# Editing a minibinder against a putative bacterial pterin-4-alpha-carbinolamine dehydratase

Target sequence: MERRRLSDEEVQQGLASLQGWEGTSVELRREFRFRDHVAAMGFVTKVALVAERMNHHPDLRIIYNRVEIALSTHDAGGVTEFDLALAREIERCLEA

Starting binder: GDDDDEEEIKKYLKAMKKFAKKYGLDADAAIAFLEKKHKEVGGVSKATFYRVAAIVFLIMAKTRKNGKVTVTRREYKKGRKELAAELQ

Folding the sequences together gives this model.
């Protein structure tokens, strides 16, 4: 996987197989909703575990039952293949 | 090895209970719930799971205000250092 910053077109192509994500070459974003704060905390913990496994971490904002996630690669100045890969793994955290 | 992991896990569990109490959570119930999430993710060691969970709880305990928490990459790295220092 490359740490190359993707173009807007490449980001849109990567997002075609994902649901609920929006983004440009700068950032990927998605909001998740859960039944309560405990469910949201469980999701956040799974995302944190995946992030440790990948050594690639998101920005998270937890608001009661809602989780806002933003993904980018600081060293690349925008979205890379690593961010798309993390987005895919985050979706798997909803279904596991 | 495994004995070293067990001592580390005990320290993380103690920290998690402290942070959960400060955040206003039932520690035993929260930990049991998160242990299920560890199994669901797969591919993460037990020691890593408890360390990550303790960091998340620490961040929540420090920023507890009307249930709003912001966990940036920078905050997470800071939490790792603070947890390590607390366990010394």
């Amino acid at each position: 996987m490359e740490r190359r910053r993707l173009s807007d077109e490449e980001v849109q192509q990567g997002l075609a197989s994902l649901q609920g994500w929006e983004g440009t070459s700068v950032e990927l974003r998605r909001e998740f909703r859960f039944r309560d704060h405990v469910a949201a905390m469980g999701f956040v913990t799974k995302v944190a575990l995946v992030a440790e496994r990948m050594n690639h971490h998101p920005d998270l904002r937890i608001i009661y039952n809602r989780v806002e996630i933003a993904l980018s690669t600081h060293d690349a100045g925008g979205v890379t293949e690593f961010d798309l890969a993390l987005a895919r793994e985050i979706e798997r955290c909803l279904e596991a | 090895g495994d004995d070293d992991d067990e001592e580390e896990i005990k320290k993380y569990l103690k920290a998690m209970k402290k942070f959960a109490k400060k955040y206003g959570l039932d520690a035993d119930a929260a930990i049991a719930f998160l242990e299920k999430k560890h199994k669901e993710v797969g591919g993460v060691s037990k020691a890593t799971f408890y360390r990550v969970a303790a960091i998340v709880f620490l961040i929540m305990a420090k920023t507890r205000k009307n249930g709003k928490v912001t966990v940036t990459r920078r905050e997470y790295k800071k939490g790792r250092k603070e947890l390590a220092a607390e366990l010394q």

Nothing here is measured in the lab: every structure and every outcome comes from computer prediction.

## Step 1: R51K, V52L and M60V

The binding prediction for R51K, V52L and M60V together is a large loss. In the parent, the best design so far, all three residues lie on helix 3. Arg51 forms a salt bridge with target Glu52, Val52 rests against target Ala48, Leu49 and Glu52, and Met60 touches target Met41. The edits look conservative, yet the variant cannot be placed reliably on the target, and we cannot tell which is responsible.

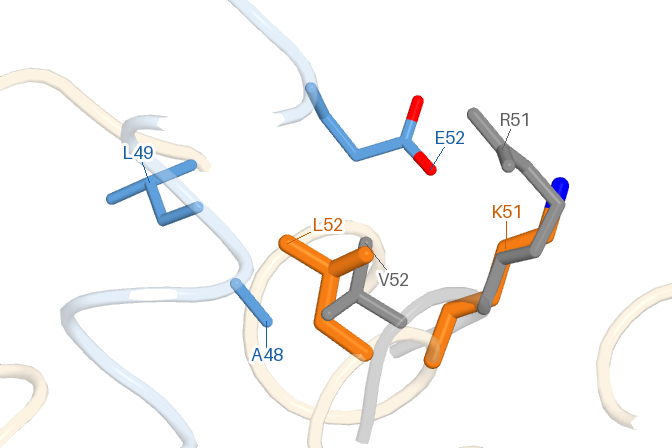
V52L and R51K beside target Ala48, Leu49 and Glu52, with old side chains gray, new ones orange and target residues blue. In every panel, a dashed line is a polar contact in that particular model; the text counts only contacts that most of the models share.

## Step 2: F33W, F49Q and T70F

Combining F33W, F49Q and T70F disfavors predicted binding. Phe33 covers target Val38 and Gly42, whereas the larger tryptophan lies over Gly42 and Thr45. Gln49 still meets target Leu49, and Phe70 leans on target Arg61. Meanwhile binder Leu34 leaves target Thr45, binder Lys37 leaves target Lys46, and binder Val41 loses its backbone hydrogen bond to target Arg53. The tryptophan may be displacing its neighbors on helix 2, though it is not tested alone.

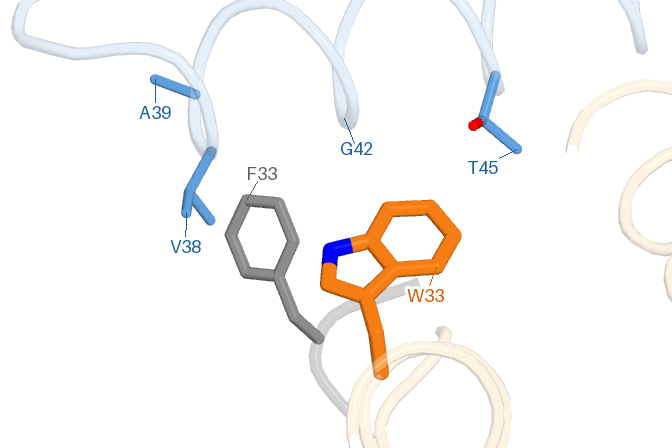
F33W with target Val38, Gly42 and Thr45.

## Step 3: M60I

Under M60I, the interface is expected to weaken. Isoleucine touches target Met41 just as methionine does, so the differences lie elsewhere. Binder Arg73 and Arg80 gain salt bridges to target Asp59 and Glu52, but binder Val41 and Gly42 lose their backbone hydrogen bonds to target Arg53, and binder Lys37 slips off target Lys46. In this parent, the branched side chain may shift how the binder sits.

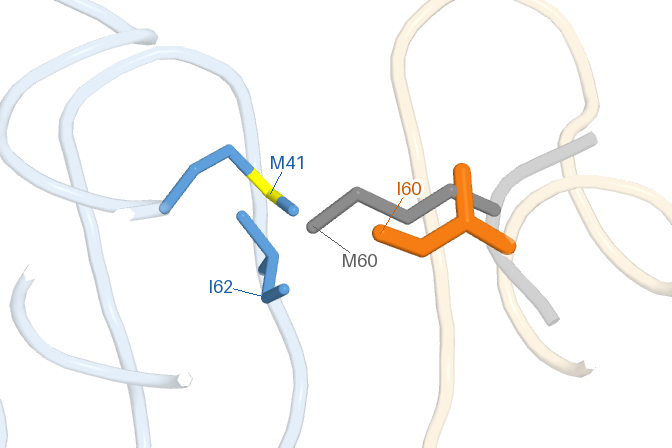
M60I with target Met41 and Ile62.

## Step 4: E40S and M60L

For E40S with M60L, the computed result is a large loss of binding. The parent's Glu40, on helix 2, lies against target Lys46 and pairs with its charge, which a short, neutral serine cannot do. Leucine also reshapes the side chain facing target Met41. No dependable bound structure emerges, so either edit, or both, could be the cause.

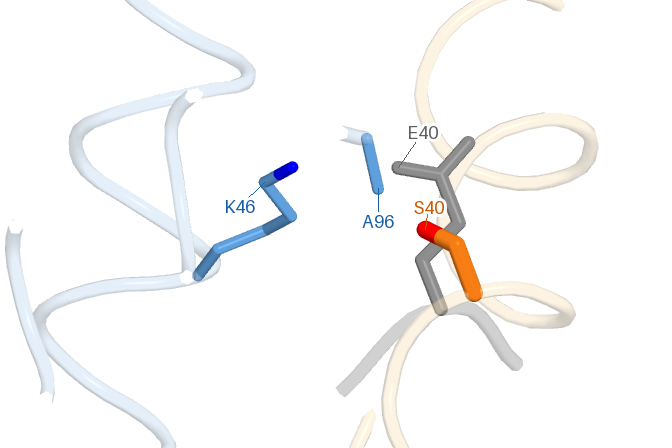
E40S with target Lys46 and Ala96.

## Step 5: K37Q

K37Q has an essentially neutral influence on predicted binding. Lys37 lies along target Gly42 and Lys46. Glutamine gives up the first contact, keeps the second and adds a hydrogen bond to Lys46. Removing a positive charge beside another lysine sounds helpful, but exposed polar groups compete with water, which may be why the exchange comes out even. The parent stays.

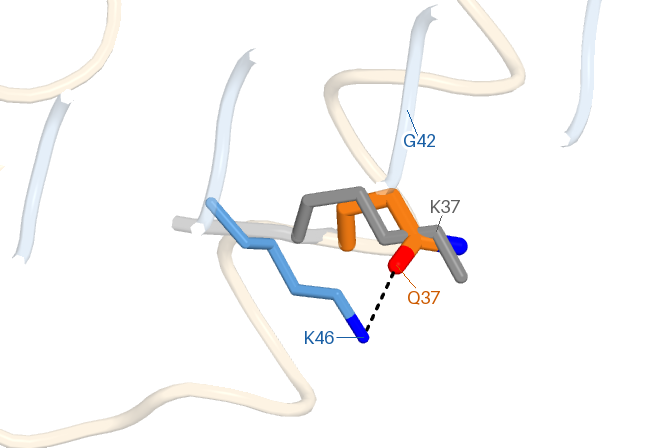
K37Q with target Gly42 and Lys46.

## Step 6: K37E and V44I

With K37E and V44I, the modelled interface becomes weaker. Glu37 makes a salt bridge to target Lys46, but binder Glu40 loses its own, so the lysine merely changes partners. In the loop after helix 2, Ile44 touches target Leu49 as valine did. Binder Arg80 reaches target Glu52, while the bond from binder Val41's backbone to target Arg53 disappears. The effects of the two edits cannot be separated.

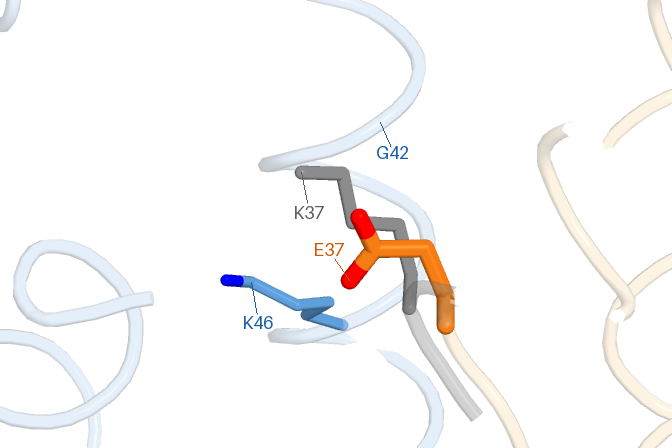
K37E with target Gly42 and Lys46.

## Step 7: G43R and R80K

The prediction for G43R and R80K is a loss in binding. Gly43, in that same loop, only grazes target Arg53, and an arginine here brings positive charge close to target Arg53 and Arg92. Both of the loop region's backbone hydrogen bonds to Arg53 vanish, as does binder Lys37's contact with target Lys46. Lys80 does pair with target Glu52, where the parent's arginine has no lasting contact. Repulsion at the loop, or the loss of glycine's flexibility, plausibly outweighs that bridge.

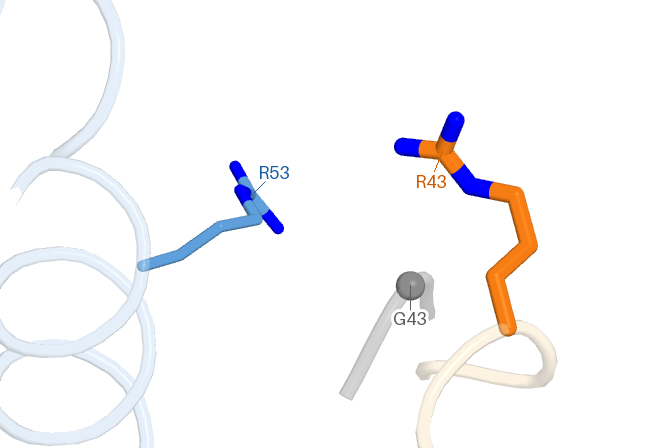
G43R with target Arg53.

## Step 8: A30H

A30H, on helix 2, is computed to disfavor binding. Ala30 makes no consistent target contact, and histidine reaches target Met41. Binder Phe33, Phe49 and Arg80 also pick up contacts, with target Ala39, Thr45 and Glu52 respectively. However, binder Lys37 comes away from target Gly42 and Lys46, and binder Val41 again loses its bond to target Arg53. The ring probably wedges the helix out of position. None of these variants is carried forward.

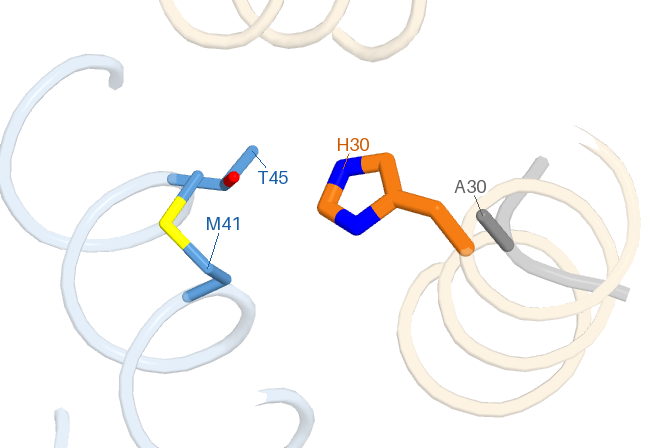
A30H with target Met41 and Thr45.

## Step 9: T63V

Under T63V, the interface is predicted to become much stronger. Thr63, toward the end of helix 3, has no stable contact with the target, whereas valine nestles against target His37 and Ile62. The two side chains are nearly the same shape, with a methyl replacing the hydroxyl, so the likely explanation is that this patch accepts a nonpolar group more readily than a polar one.

Farther along the helix, binder Thr48 now meets target Glu52 and binder Ile59 meets target Met41, although binder Val71 stops packing against target Leu60. The T63V design becomes the parent.

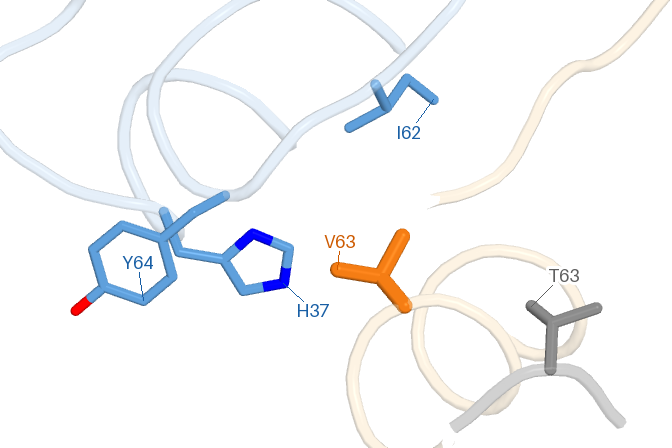
T63V with target His37, Ile62 and Tyr64, the old binder laid onto the new pose.

## Step 10: I59F, V71H and Y76F

I59F, V71H and Y76F together give a gain in predicted binding. Phe59 reaches target Val44 and Ile62, where isoleucine touched Met41. On helix 4, Phe76 gives up tyrosine's hydrogen bond to target Glu52, keeps its contact with target His57 and adds Ala48 and Leu60. On the binder's strand, His71 loses valine's backbone pairing with target Leu60, while Thr72 gains a backbone hydrogen bond to target Asp59.

Better burial of the two phenyl rings is a reasonable explanation, though no edit can be credited individually. All three pass into the new parent.

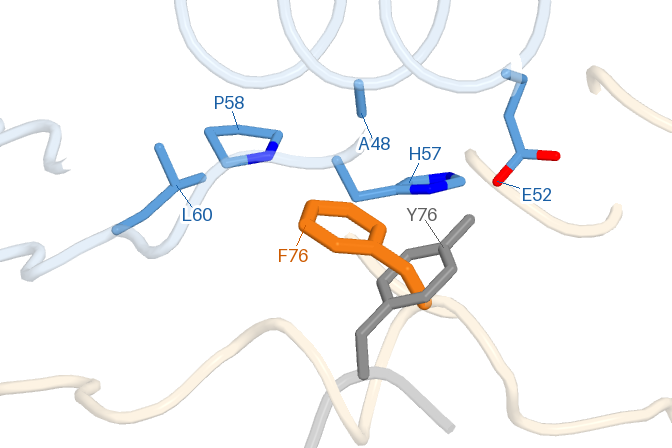
Y76F with target Ala48, Glu52, His57, Pro58 and Leu60.

## Step 11: K37Q

On this new parent, K37Q neither favors nor disfavors predicted binding to any real extent. Lysine and glutamine both lie against target Gly42, Thr45 and Lys46. As in step 5, the positive charge seems dispensable, perhaps because the side chain's stem does the packing. Lys37 is retained.

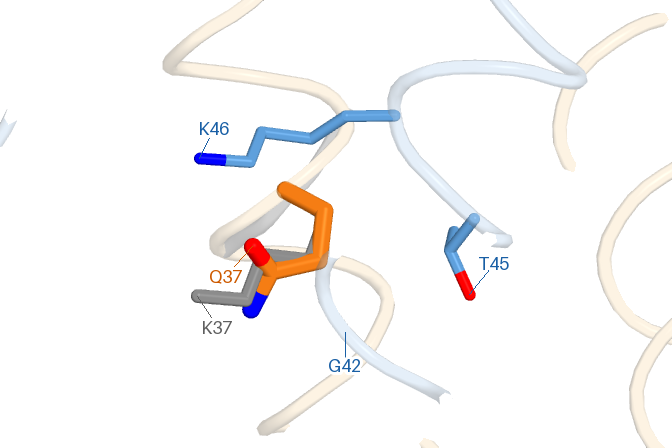
K37Q with target Gly42, Thr45 and Lys46.

## Step 12: G43S, V52T and R73K

With G43S, V52T and R73K, we expect a weaker interface. Ser43, like glycine, only brushes target Arg53. Thr52 keeps target Leu49 and trades Glu52 for Ala48, placing a hydroxyl among nonpolar groups. Arg73 hydrogen-bonds to target Ser72 and to the backbone of target His57 and Ala70. Lysine still lies on target Pro58 and Asp59 but bonds only to the Ser72 backbone. Its single amino group probably cannot replace arginine's network, though the other edits may contribute. The parent stands.

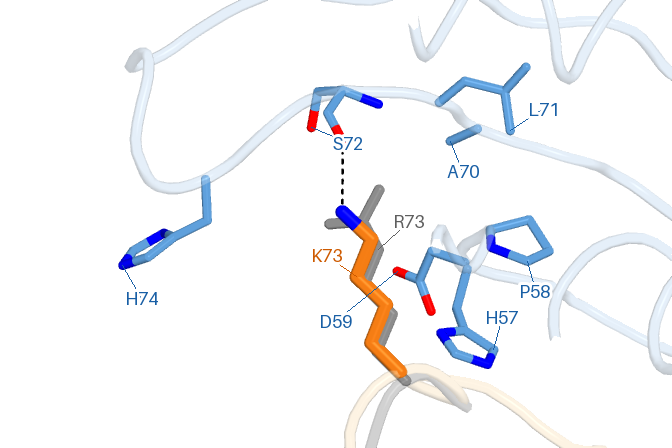
R73K with target His57, Pro58, Asp59, Ala70 and Ser72.

## Step 13: L34V

The computed outcome for L34V is a large loss of binding. Leu34 extends from helix 2 onto target Thr45, which the shorter valine hardly reaches. Binder Phe33, Val44 and Phe59 also lose target Val38, Leu49 and Val44 respectively, despite new contacts from the binder to target Arg53 and Ala48. Leucine seems to support the packing all around it, and valine's poorer fit to helices may add to the cost.

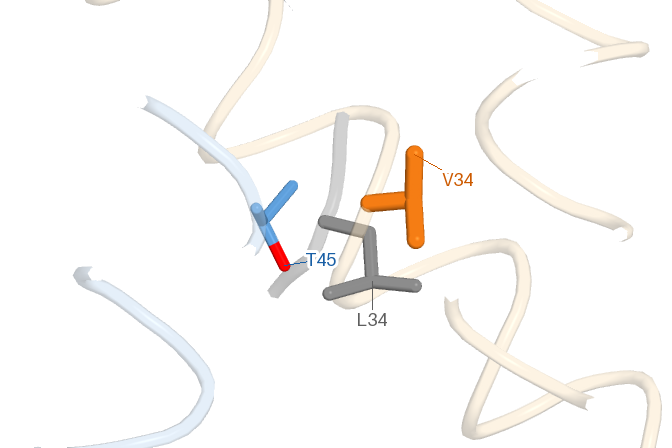
L34V with target Thr45.

## Step 14: F76D

F76D works against predicted binding. Phe76 sits among target Ala48, His57 and Leu60, while aspartate holds no steady contact at all. Binder Phe59 also leaves target Val44, although binder His71 regains backbone pairing with target Leu60. A short, charged side chain presumably cannot fill this largely nonpolar site, so the parent keeps its phenylalanine.

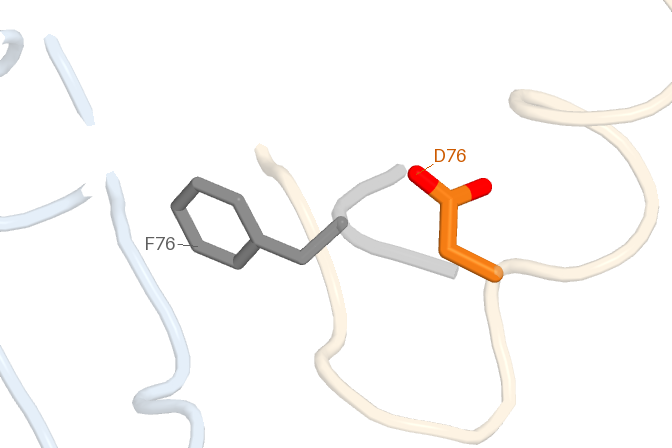
F76D, the old binder laid onto the new pose, with no target residue close enough to be drawn.

## Step 15: M60I and K68S

Under M60I and K68S, the modelled interface grows stronger. Lys68, in the loop before the strand, holds a positive charge near target Arg61. Serine removes that charge and settles against target Ile63. Ile60 keeps the contact with target Met41. Binder His71 pairs with the backbone of target Leu60, and binder Phe59 now touches that leucine too, while binder Thr70 and Thr72 lose links to target Arg61 and Asp59.

Since M60I alone was unfavorable in step 3, relief of repulsion is the tempting explanation. But the parent has changed since then, and isoleucine may suit its new neighbors. Both edits are carried forward.

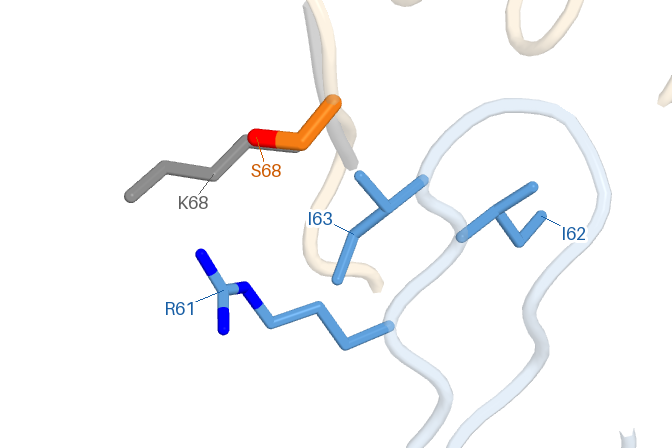
K68S with target Arg61, Ile62 and Ile63.

## Step 16: D5T, H38K and V52T

The prediction for D5T, H38K and V52T is a large drop in binding. Position 5 has no steady target contact before or after, and position 38 only skims target Leu49. Thr52 touches target Ala48 and Leu49 as valine does, but binder Phe49 loses Leu49 and binder Phe76 loses Ala48. A hydroxyl may disturb this nonpolar cluster, consistent with step 12, though V52T is never tested alone and these modest changes do not fully explain so large a drop.

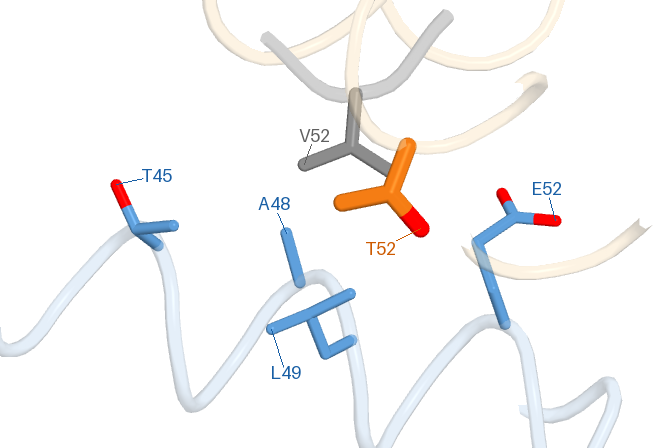
V52T with target Thr45, Ala48, Leu49 and Glu52.

## The final design

The best design comes from step 15 and carries I59F, M60I, T63V, K68S, V71H and Y76F. Its interface is confidently modelled, and it is predicted to bind far better than the starting design.

Final binder: GDDDDEEEIKKYLKAMKKFAKKYGLDADAAIAFLEKKHKEVGGVSKATFYRVAAIVFLFIAKVRKNGSVTHTRREFKKGRKELAAELQ

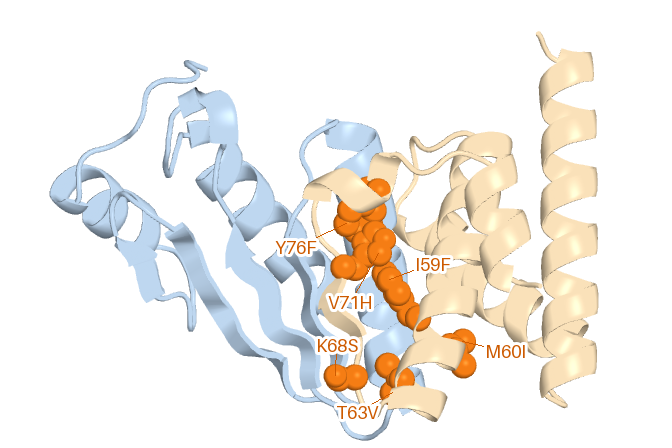
The final complex, with the target pale blue, the binder pale orange and side chains that differ from the start as orange spheres.

## What this target wants

The predictions favor close nonpolar packing along the target helix from His37 to Leu49 and the neighboring strand. The clearest single-edit evidence supports binder Val63 against target His37 and Ile62, Leu34 against target Thr45, and Phe76 among target Ala48, His57 and Leu60. Binder Phe33, Val52 and Phe59 extend this surface, though they are tested only in combinations. Position 60 meets target Met41, and its preferred shape may depend on its neighbors.

Around that core, the favored design keeps Glu40 by target Lys46, Arg51 by target Glu52 and Arg73 by target Asp59 and Ser72. The backbone of binder Val41 and Gly42 holds target Arg53, and binder Val69 and His71 pair with the target's strand. Position 37 accepts lysine or glutamine.

The models argue against bulk at binder position 30, a shorter side chain at 34 and aspartate at 76. More tentatively, they disfavor a hydroxyl at 52 and positive charge at 43 or 68, near the target's arginines. An extra salt bridge does not by itself signal improvement, since several variants gain one, lose established contacts and are predicted to bind less well.